Engineer: This site on a cell surface hydrolase from Lactobacillales mixes charged side chains, hydrophobic patches and exposed backbone. A binder has to cover the greasy parts while satisfying the polar groups it takes away from water. Ours is a nanobody, and numbering runs sequentially along each chain.

Target: MAQAAKRAGVTKTIVEADVSENGKVTFHGIVKKDDINPIILVNYRNNRDGNEAKLTRYSKNVMLGLKKRYGISEVNLVGHSMGNMSIMYYIINEADNLRLPQVVKVVDIAGHFNGIKGMNEPANVQLNKDGTPTKKSATYQSLERIRQVKNLDKIQFLNLYGDINNQSDGRVSNTSSQSLRSLVSEKAKSYREVKFTGKKAQHSQLHENSQVDRVLIEFLWKK

Starting nanobody: QVQLVETGGGLVQPGGSLRLSCTASGFDFDEVSMNWVRQAPGKGLEWLSSISPHRGSTTYADSVKGRFTISRDNAKNTLYLQMNSLQPDDTAVYFCARSDITGAGVQFKYWGQGTQVTVSS

In silico complex, binder last:
């Protein structure tokens, strides 16, 4: 997706942020201060040992580093799978913190906001008319705090998910990905969701899917 | 070693109040969300409330909202549940549980032994 943005000529800046097990952040690449649409790729070294404080601290360290090192005042966040949990907890805990860059746009790819099928998603879950899951997982329950975030109304959300002809991307049910709507859409500045189908809509293939890249580039970089 | 120990249960009349405590050890209590969960006789587990480590934000199940209050004291590694306006259908074993965030999202891997709350006249 970052390479597709470069090929389309929409940004010159891609920065990778590596977050160590201790929360130390190392940046690779160059960001000019007047670059309006930098892509920030965040790599967490310890993605199995998550607690809420660690996930928030890792994301906060990246954001503080971006502001301190490059003067960045606004950021767009893109997550895939577990990366979406880091984004959501960062927003819950730090989006109202005025010392950090303002989150403007969020793209959630293959998010499991009500759990993962066969693991922690309740069986036989559907969505109510208001978009809430008929059975809430511990994941969804923990994310409901996002509605308490005052600055949520400044954030535009794009929810991208896949369906390999079984109402899932092969790992995450469509119901779980679609549960984001009831979490954010009432207060968010805007909310869009796009379903992708076909063989390249499989969970791990979504972030390498050219149709996904086109929608993502249009959302993040078009004015 | 992770340990969670609930105390404060007992017999109470309808309309009464109880305060439950959960003492934690073996992990960084101030870094994780904590939860109360109950199990009524012959029924499954029912999640009641969570409190975050960050700024103490809280969530509640509809069945207890307005009657129960979750709180924490990070200096004492202790989680609390203030239960008011208790009714007979609140009779259950009450557990505290730690939230673990994994690749699958939130899971409750560590639980206490529970404390019995009985509401009857």
């Amino acid at each position: 997706m970052a390479q597709a943005a470069k090929r389309a000529g929409v940004t010159k800046t891609i920065v990778e942020a590596d977050v160590s097990e201790n929360g130390k952040v190392t940046f690779h690449g160059i960001v000019k201060k007047d670059d309006i649409n930098p892509i920030i790729l965040v790599n967490y070294r310890n993605n199995r040992d998550g607690n809420e404080a660690k996930l928030t601290r890792y994301s906060k360290n990246v954001m503080l580093g971006l502001k301190k090192r490059y003067g960045i005042s606004e950021v767009n966040l893109v997550g895939h799978s577990m990366g979406n949990m880091s984004i959501m907890y960062y927003i819950i805990n730090e989006a109202d913190n005025l010392r950090l860059p303002q989150v403007v746009k969020v793209v959630d790819i293959a998010g499991h906001f009500n759990g993962i099928k066969g693991m922690n998603e309740p069986a036989n879950v559907q969505l109510n008319k208001d978009g809430t899951p008929t059975k809430k997982s511990a994941t969804y329950q923990s994310l409901e705090r996002i509605r308490q975030v005052k600055n949520l109304d400044k954030i535009q959300f794009l929810n991208l998910y896949g369906d390999i002809n079984n109402q899932s991307d092969g790992r995450v049910s469509n119901t779980s990905s679609q549960s984001l709507r009831s979490l954010v859409s009432e207060k968010a500045k805007s909310y869009r969701e796009v379903k992708f189908t076909g063989k390249k809509a499989q969970h791990s293939q979504l972030h390498e899917n050219s149709q996904v890249d086109r929608v993502l580039i249009e959302f993040l970089w078009k004015k | 070693q992770v340990q969670l120990v609930e105390t404060g249960g007992g017999l109470v009349q309808p309309g009464g109040s109880l305060r439950l405590s959960c003492t934690a050890s073996g992990f960084d209590f101030d870094e994780v969300s904590m939860n109360w969960v109950r199990q009524a006789p012959g029924k499954g587990l029912e999640w009641l409330s969570s409190i975050s480590p960050h700024r103490g934000s809280t969530t509640y199940a509809d069945s207890v909202k307005g009657r129960f209050t979750i709180s924490r004291d990070n200096a004492k590694n202790t989680l609390y549940l203030q239960m008011n306006s208790l009714q007979p259908d609140d009779t259950a074993v009450y557990f505290c549980a730690r939230s673990d965030i994994t690749g699958a999202g939130v899971q409750f891997k560590y639980w206490g032994q529970g404390t019995q709350v009985t509401v009857s006249s």

Analyst: Every structure and outcome here is computed, and none is measured. Initially, the binder's CDR1 meets target Asn51 to Ala53 and Arg57, while CDR2 lies against target Asn93, Arg145 and Gln148. CDR3 reaches target residues including Gly50, Tyr89, His112 and Asn120. Each variant is compared with the baseline, the best design so far.

Engineer: Would the p.Gly103Trp variant, in CDR3, lose grip on the target?

Analyst: No, its predicted grip stays about the same. Tryptophan keeps glycine's backbone hydrogen bond to target His112 and adds contact with target Ile116 and Met119. That extra surface brings no clear benefit, so glycine stays.

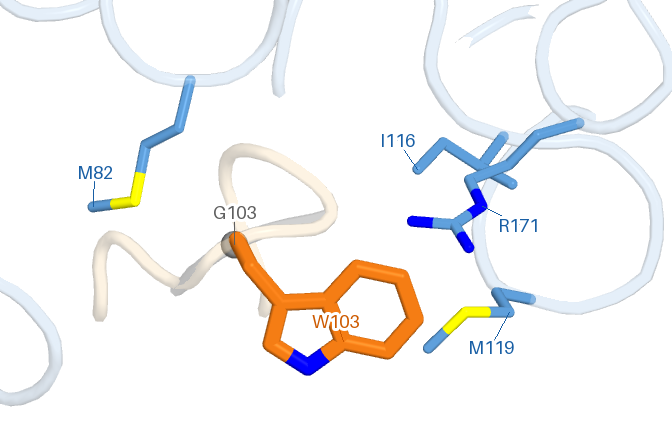
Close-up of p.Gly103Trp, with the old residue gray, the new one orange, and target Met82, Ile116, Met119 and Arg171 blue. Only one of the repeated predictions is pictured each time, with dashes for its possible hydrogen bonds; the discussion ignores those that don't recur across predictions.

Engineer: For binding, is p.Ser57Met in CDR2 an upgrade or a downgrade?

Analyst: A predicted upgrade, and it becomes the baseline. Serine touches and hydrogen-bonds to target Arg145. Methionine gives up the bond but stretches across target Ile92, Arg145 and Gln148, probably suiting their hydrocarbon portions. Nearby, binder Arg55 gains a hydrogen bond to the backbone of target Asn93, while binder His54 stops resting against that residue.

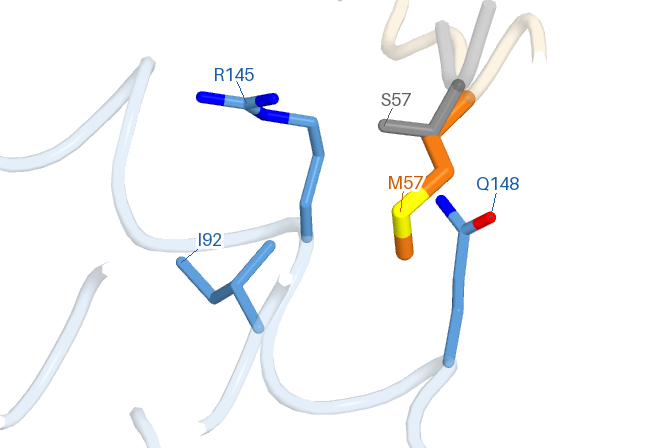
The p.Ser57Met swap beside target Ile92, Arg145 and Gln148.

Engineer: Is binding lost with p.Gln107Met in CDR3?

Analyst: No, it's predicted to be preserved. Glutamine only grazes target Met119 and Asn120, whereas methionine settles against Asn120. Binder His54 regains its contact with target Asn93, and binder Arg55 loses its bond there. With no net advantage, the baseline keeps glutamine.

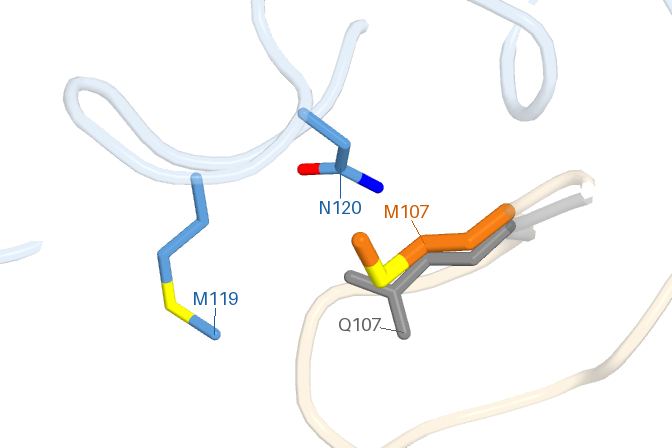
The p.Gln107Met swap with target Met119 and Asn120.

Engineer: Is binding gained or reduced with p.Ile101Phe in CDR3?

Analyst: Greatly reduced, by prediction. Isoleucine nestles among target Asn51, Glu52, Leu55 and Tyr89, and its backbone hydrogen-bonds to that of target Gly50. Phenylalanine touches target Leu55, Met85 and Tyr89, but the Gly50 bond goes, as does the one from binder Gly103 to target His112. The ring may push the loop out of place. Isoleucine stays.

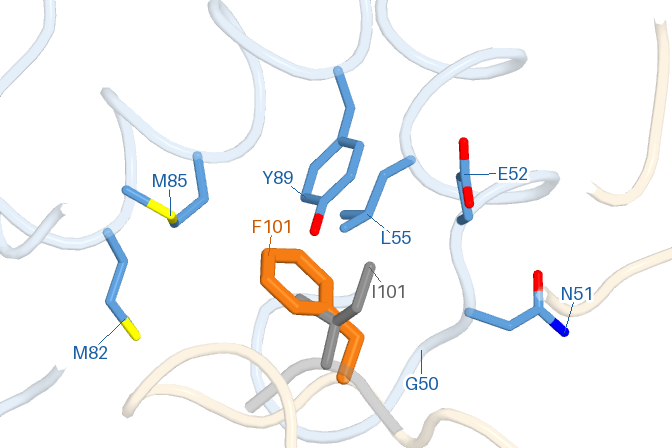
The p.Ile101Phe swap among target Gly50, Glu52, Leu55, Met85 and Tyr89.

Engineer: How does p.Ser33Asp in CDR1 affect recognition of the target?

Analyst: Predicted recognition suffers. Serine hydrogen-bonds to target Glu52. Aspartate gains a salt bridge with target Arg145 and a hydrogen bond to target Ser142, but puts a negative charge beside Glu52. That repulsion plausibly outweighs the gains, and the swap is dropped.

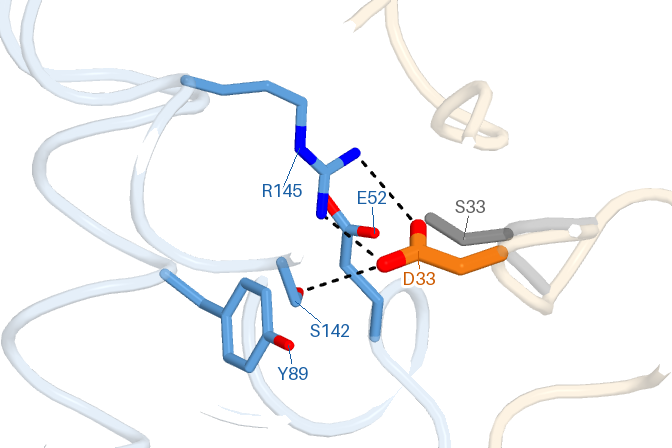
The p.Ser33Asp swap with target Glu52, Tyr89, Ser142 and Arg145.

Engineer: How does p.Ser33Ile fare against the baseline?

Analyst: It fares worse in the predictions, so serine remains. Isoleucine touches target Glu52, Tyr89, Ser142 and Arg145, but its side chain cannot hydrogen-bond to Glu52. Binder Ile101 also loses contact with Glu52, and binder Gly103 loses its bond to target His112, suggesting that the bulk disturbs CDR3.

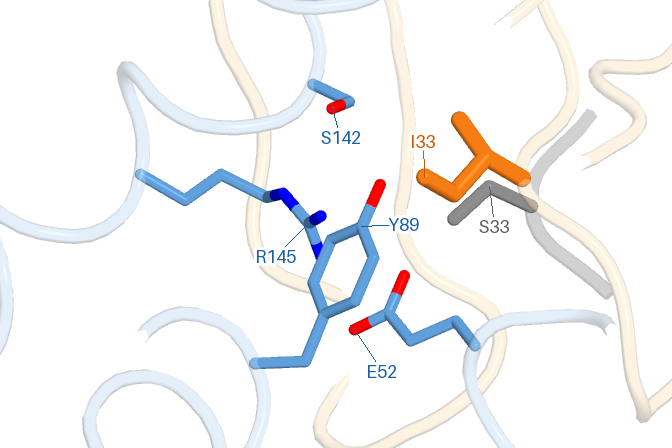
The p.Ser33Ile swap among target Glu52, Tyr89, Ser142 and Arg145.

Engineer: If the p.Gly103Pro variant were made, would it lose grip?

Analyst: No, its grip is expected to tighten, and proline joins Met57 in the baseline. The backbone bond to target His112 persists. Binder Ile101 gains contact with target Gly50, while binder Arg55 loses its bond to target Asn93. These small shifts explain little. Proline restricts backbone motion, so it may hold CDR3 in a shape suited to the site.

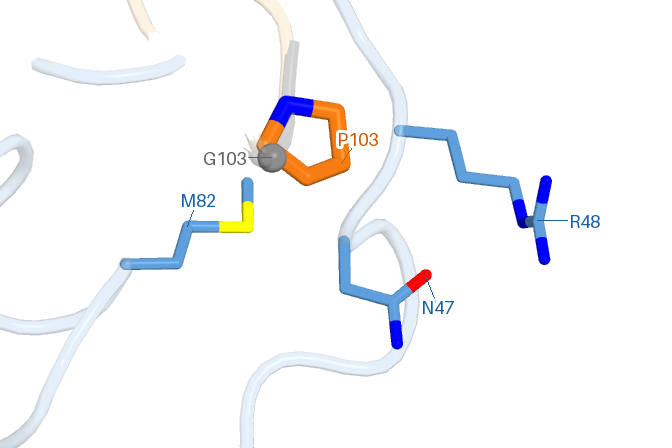
The p.Gly103Pro swap near target Asn47, Arg48 and Met82.

Engineer: Is p.Ser33Thr an upgrade or a downgrade for binding?

Analyst: A computed downgrade, so it isn't kept. Threonine retains the hydrogen bond to target Glu52 and adds one to target Arg145. Binder Pro103 picks up target Arg48, while binder Ile101 stops leaning on target Gly50. The contacts don't clearly explain the decline. Taken with aspartate and isoleucine, it suggests that this position has little room for anything larger than serine.

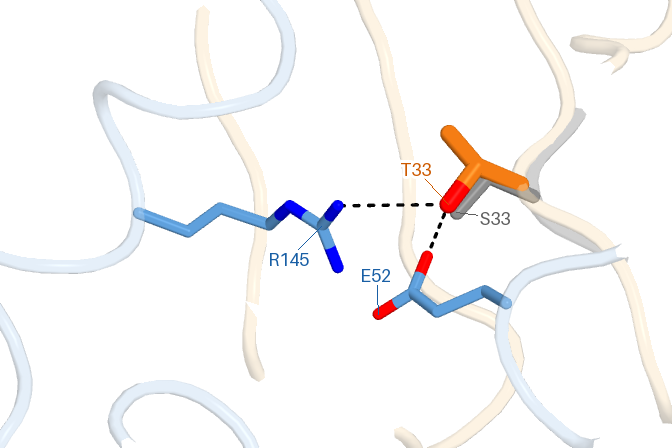
The p.Ser33Thr swap with target Glu52 and Arg145.

Engineer: Is binding lost with p.Gly105His in CDR3?

Analyst: Yes, modelled binding declines, and glycine stays. Glycine just brushes target His112, Asn120 and Thr139, whereas histidine rests on target Met119. The loop gains contacts with target Asn47 and Arg48, but binder Ile101 eases away from target Gly50 and Leu55, and binder Pro103 loses its bond to His112. Fitting a side chain here appears to rearrange the loop.

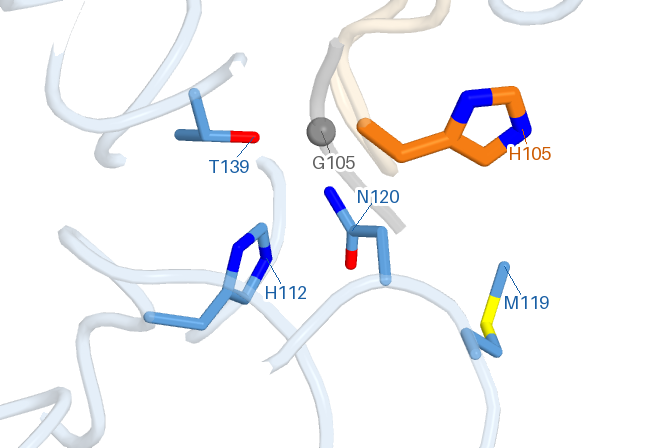
The p.Gly105His swap among target His112, Met119, Asn120 and Thr139.

Engineer: Is binding gained or reduced with p.Met57Glu?

Analyst: Reduced, according to the prediction. Glutamate forms a salt bridge with target Arg145 but gives up methionine's contacts with target Ile92 and Gln148. Covering the wider patch seems to be worth more than pairing the charge, and methionine is retained.

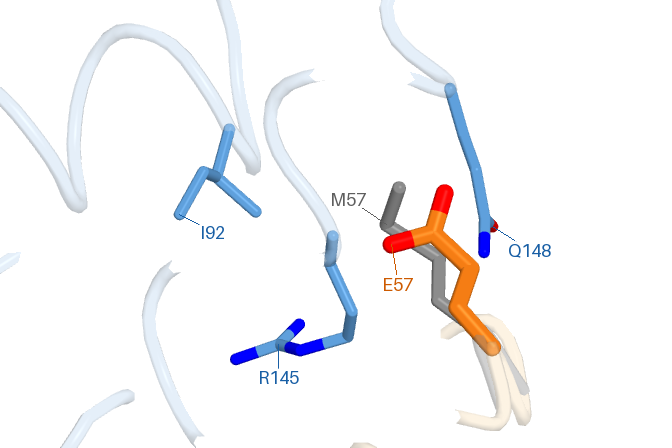
The p.Met57Glu swap beside target Ile92, Arg145 and Gln148.

Engineer: What does p.Phe108Tyr in CDR3 do to recognition?

Analyst: Predicted recognition looks essentially the same. Either ring lies against target Ala138, and the added hydroxyl finds no hydrogen-bond partner on the target. The baseline keeps phenylalanine.

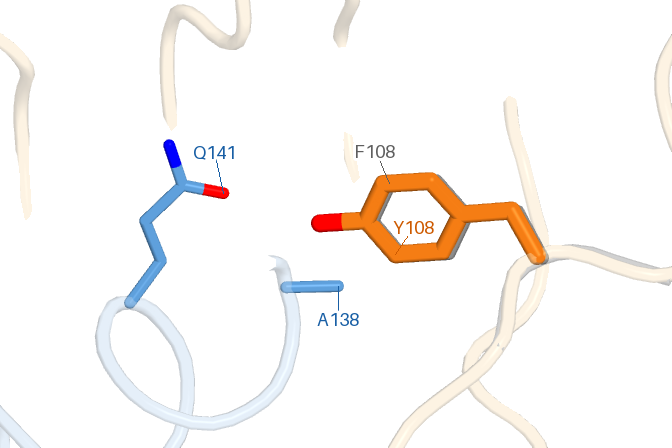
The p.Phe108Tyr swap near target Ala138 and Gln141.

Engineer: How does p.Met57Tyr compare with the baseline?

Analyst: It is predicted to fare far worse, so methionine stays. Tyrosine meets the same target residues, Ile92, Arg145 and Gln148. Elsewhere, binder Ser33 gains a bond to Arg145, and binder Ile101 sits less snugly against target Gly50. Those contacts don't account for so large a drop. A rigid ring may fit poorly where a flexible chain can adapt.

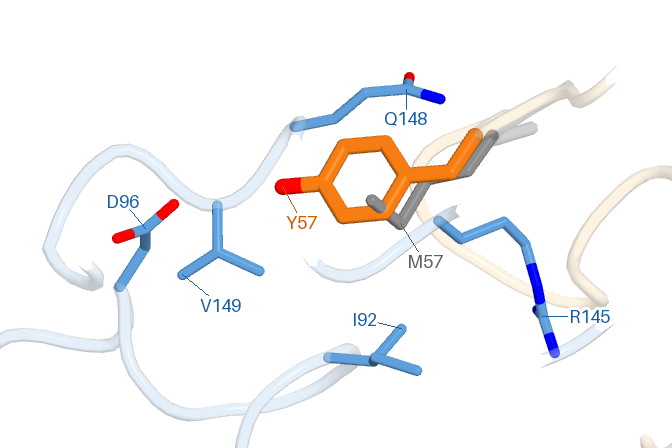
The p.Met57Tyr swap among target Ile92, Asp96, Arg145, Gln148 and Val149.

Engineer: Would p.Ile101Trp loosen the binder's grip?

Analyst: Yes, its predicted grip loosens sharply, and isoleucine remains. Isoleucine bonds through its backbone to target Gly50 and fits against target Gly50, Glu52, Leu55 and Tyr89. The tryptophan variant cannot be placed reliably on the target, so its contacts are unknown. Excess bulk is a plausible cause.

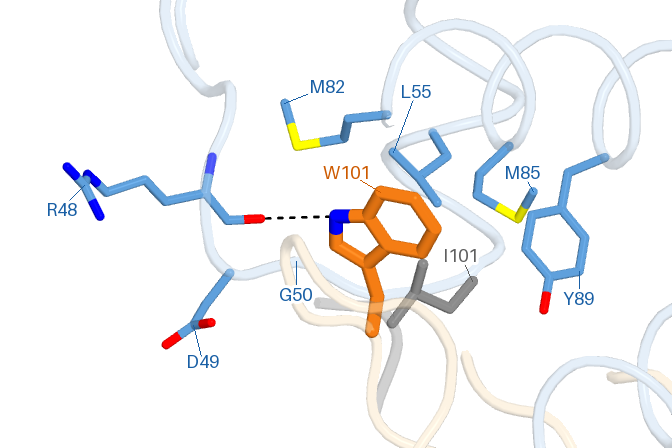
The p.Ile101Trp swap with target Gly50, Leu55, Met85 and Tyr89.

Engineer: For binding, is p.Val32Tyr in CDR1 an upgrade or a downgrade?

Analyst: An upgrade in the predictions, and it enters the baseline. Both side chains touch target Asn51. With tyrosine, binder Ser33 adds a hydrogen bond to target Arg145, and binder Asp100 leans on target Gly50 in place of binder Ile101, which keeps its backbone bond. Binder Ala104 loses contact with target Ile116 and Met119. The broad ring may cover Asn51 better, though the mixed changes leave the cause uncertain.

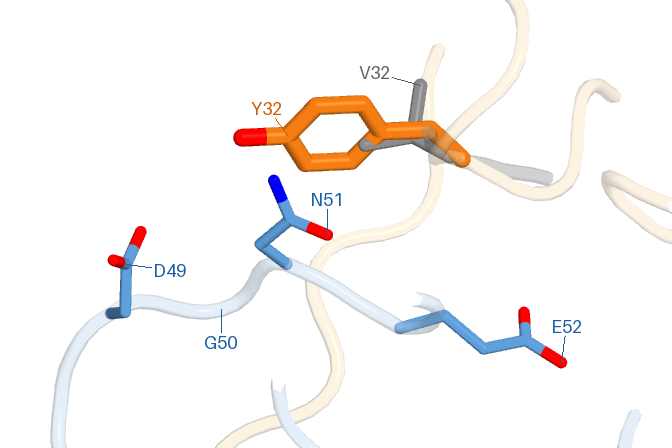
The p.Val32Tyr swap beside target Asp49, Gly50, Asn51 and Glu52.

Engineer: Is binding lost with p.Ile101Tyr?

Analyst: Yes, computed binding declines, so the swap is left out. Tyrosine keeps the backbone bond to target Gly50 and the contacts with target Glu52 and Tyr89. It adds hydrogen bonds to target Glu52, Ser142 and Arg145, but loses target Leu55. Those bonds may soften the cost of a ring, yet every aromatic tried here suggests that a compact aliphatic shape fits better.

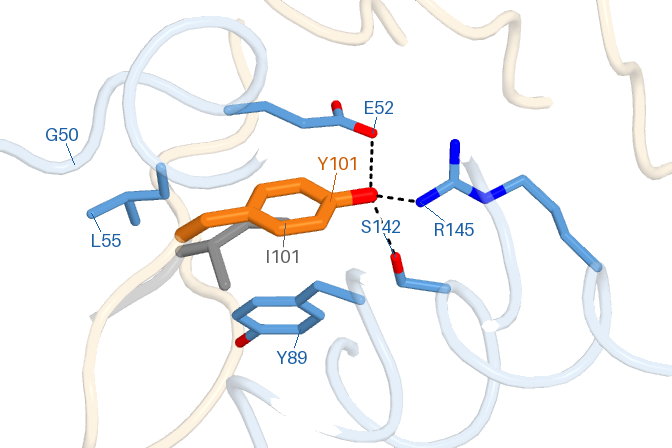
The p.Ile101Tyr swap among target Gly50, Glu52, Leu55, Tyr89, Ser142 and Arg145.

Engineer: Which design ranks highest overall?

Analyst: The p.Val32Tyr/p.Ser57Met/p.Gly103Pro variant. It is predicted to bind far better than the start, and its interface is modelled with confidence.

Its sequence: QVQLVETGGGLVQPGGSLRLSCTASGFDFDEYSMNWVRQAPGKGLEWLSSISPHRGMTTYADSVKGRFTISRDNAKNTLYLQMNSLQPDDTAVYFCARSDITPAGVQFKYWGQGTQVTVSS

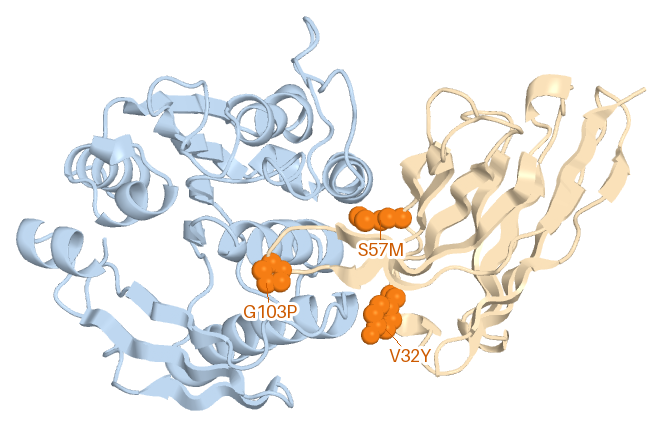
The whole final complex, with the target pale blue, the binder pale orange and the side chains that differ from the start as orange spheres.

Engineer: What does this target want from a binder?

Analyst: In CDR3, the predictions favor compact, hydrophobic Ile101 against target Glu52, Leu55 and Tyr89, with rigid Pro103 and tiny Gly105. That loop's backbone hydrogen-bonds to target Gly50, His112, Asn120 and Thr139. In CDR2, they favor flexible, nonpolar Met57 across target Ile92, Arg145 and Gln148. In CDR1, they favor aromatic Tyr32 on target Asn51 and small, polar Ser33 between target Glu52 and Arg145. Salt bridges join binder Glu31 to target Arg57 and binder Arg55 to target Asp96, though no swap tests them.

The predictions argue against aromatic rings at binder position 101, tyrosine or glutamate at 57, larger or acidic residues at 33, and histidine at 105. The swaps at 107 and 108 make little difference. Added hydrogen bonds and salt bridges do not reliably improve predicted binding here, and side-chain size and shape appear to matter more.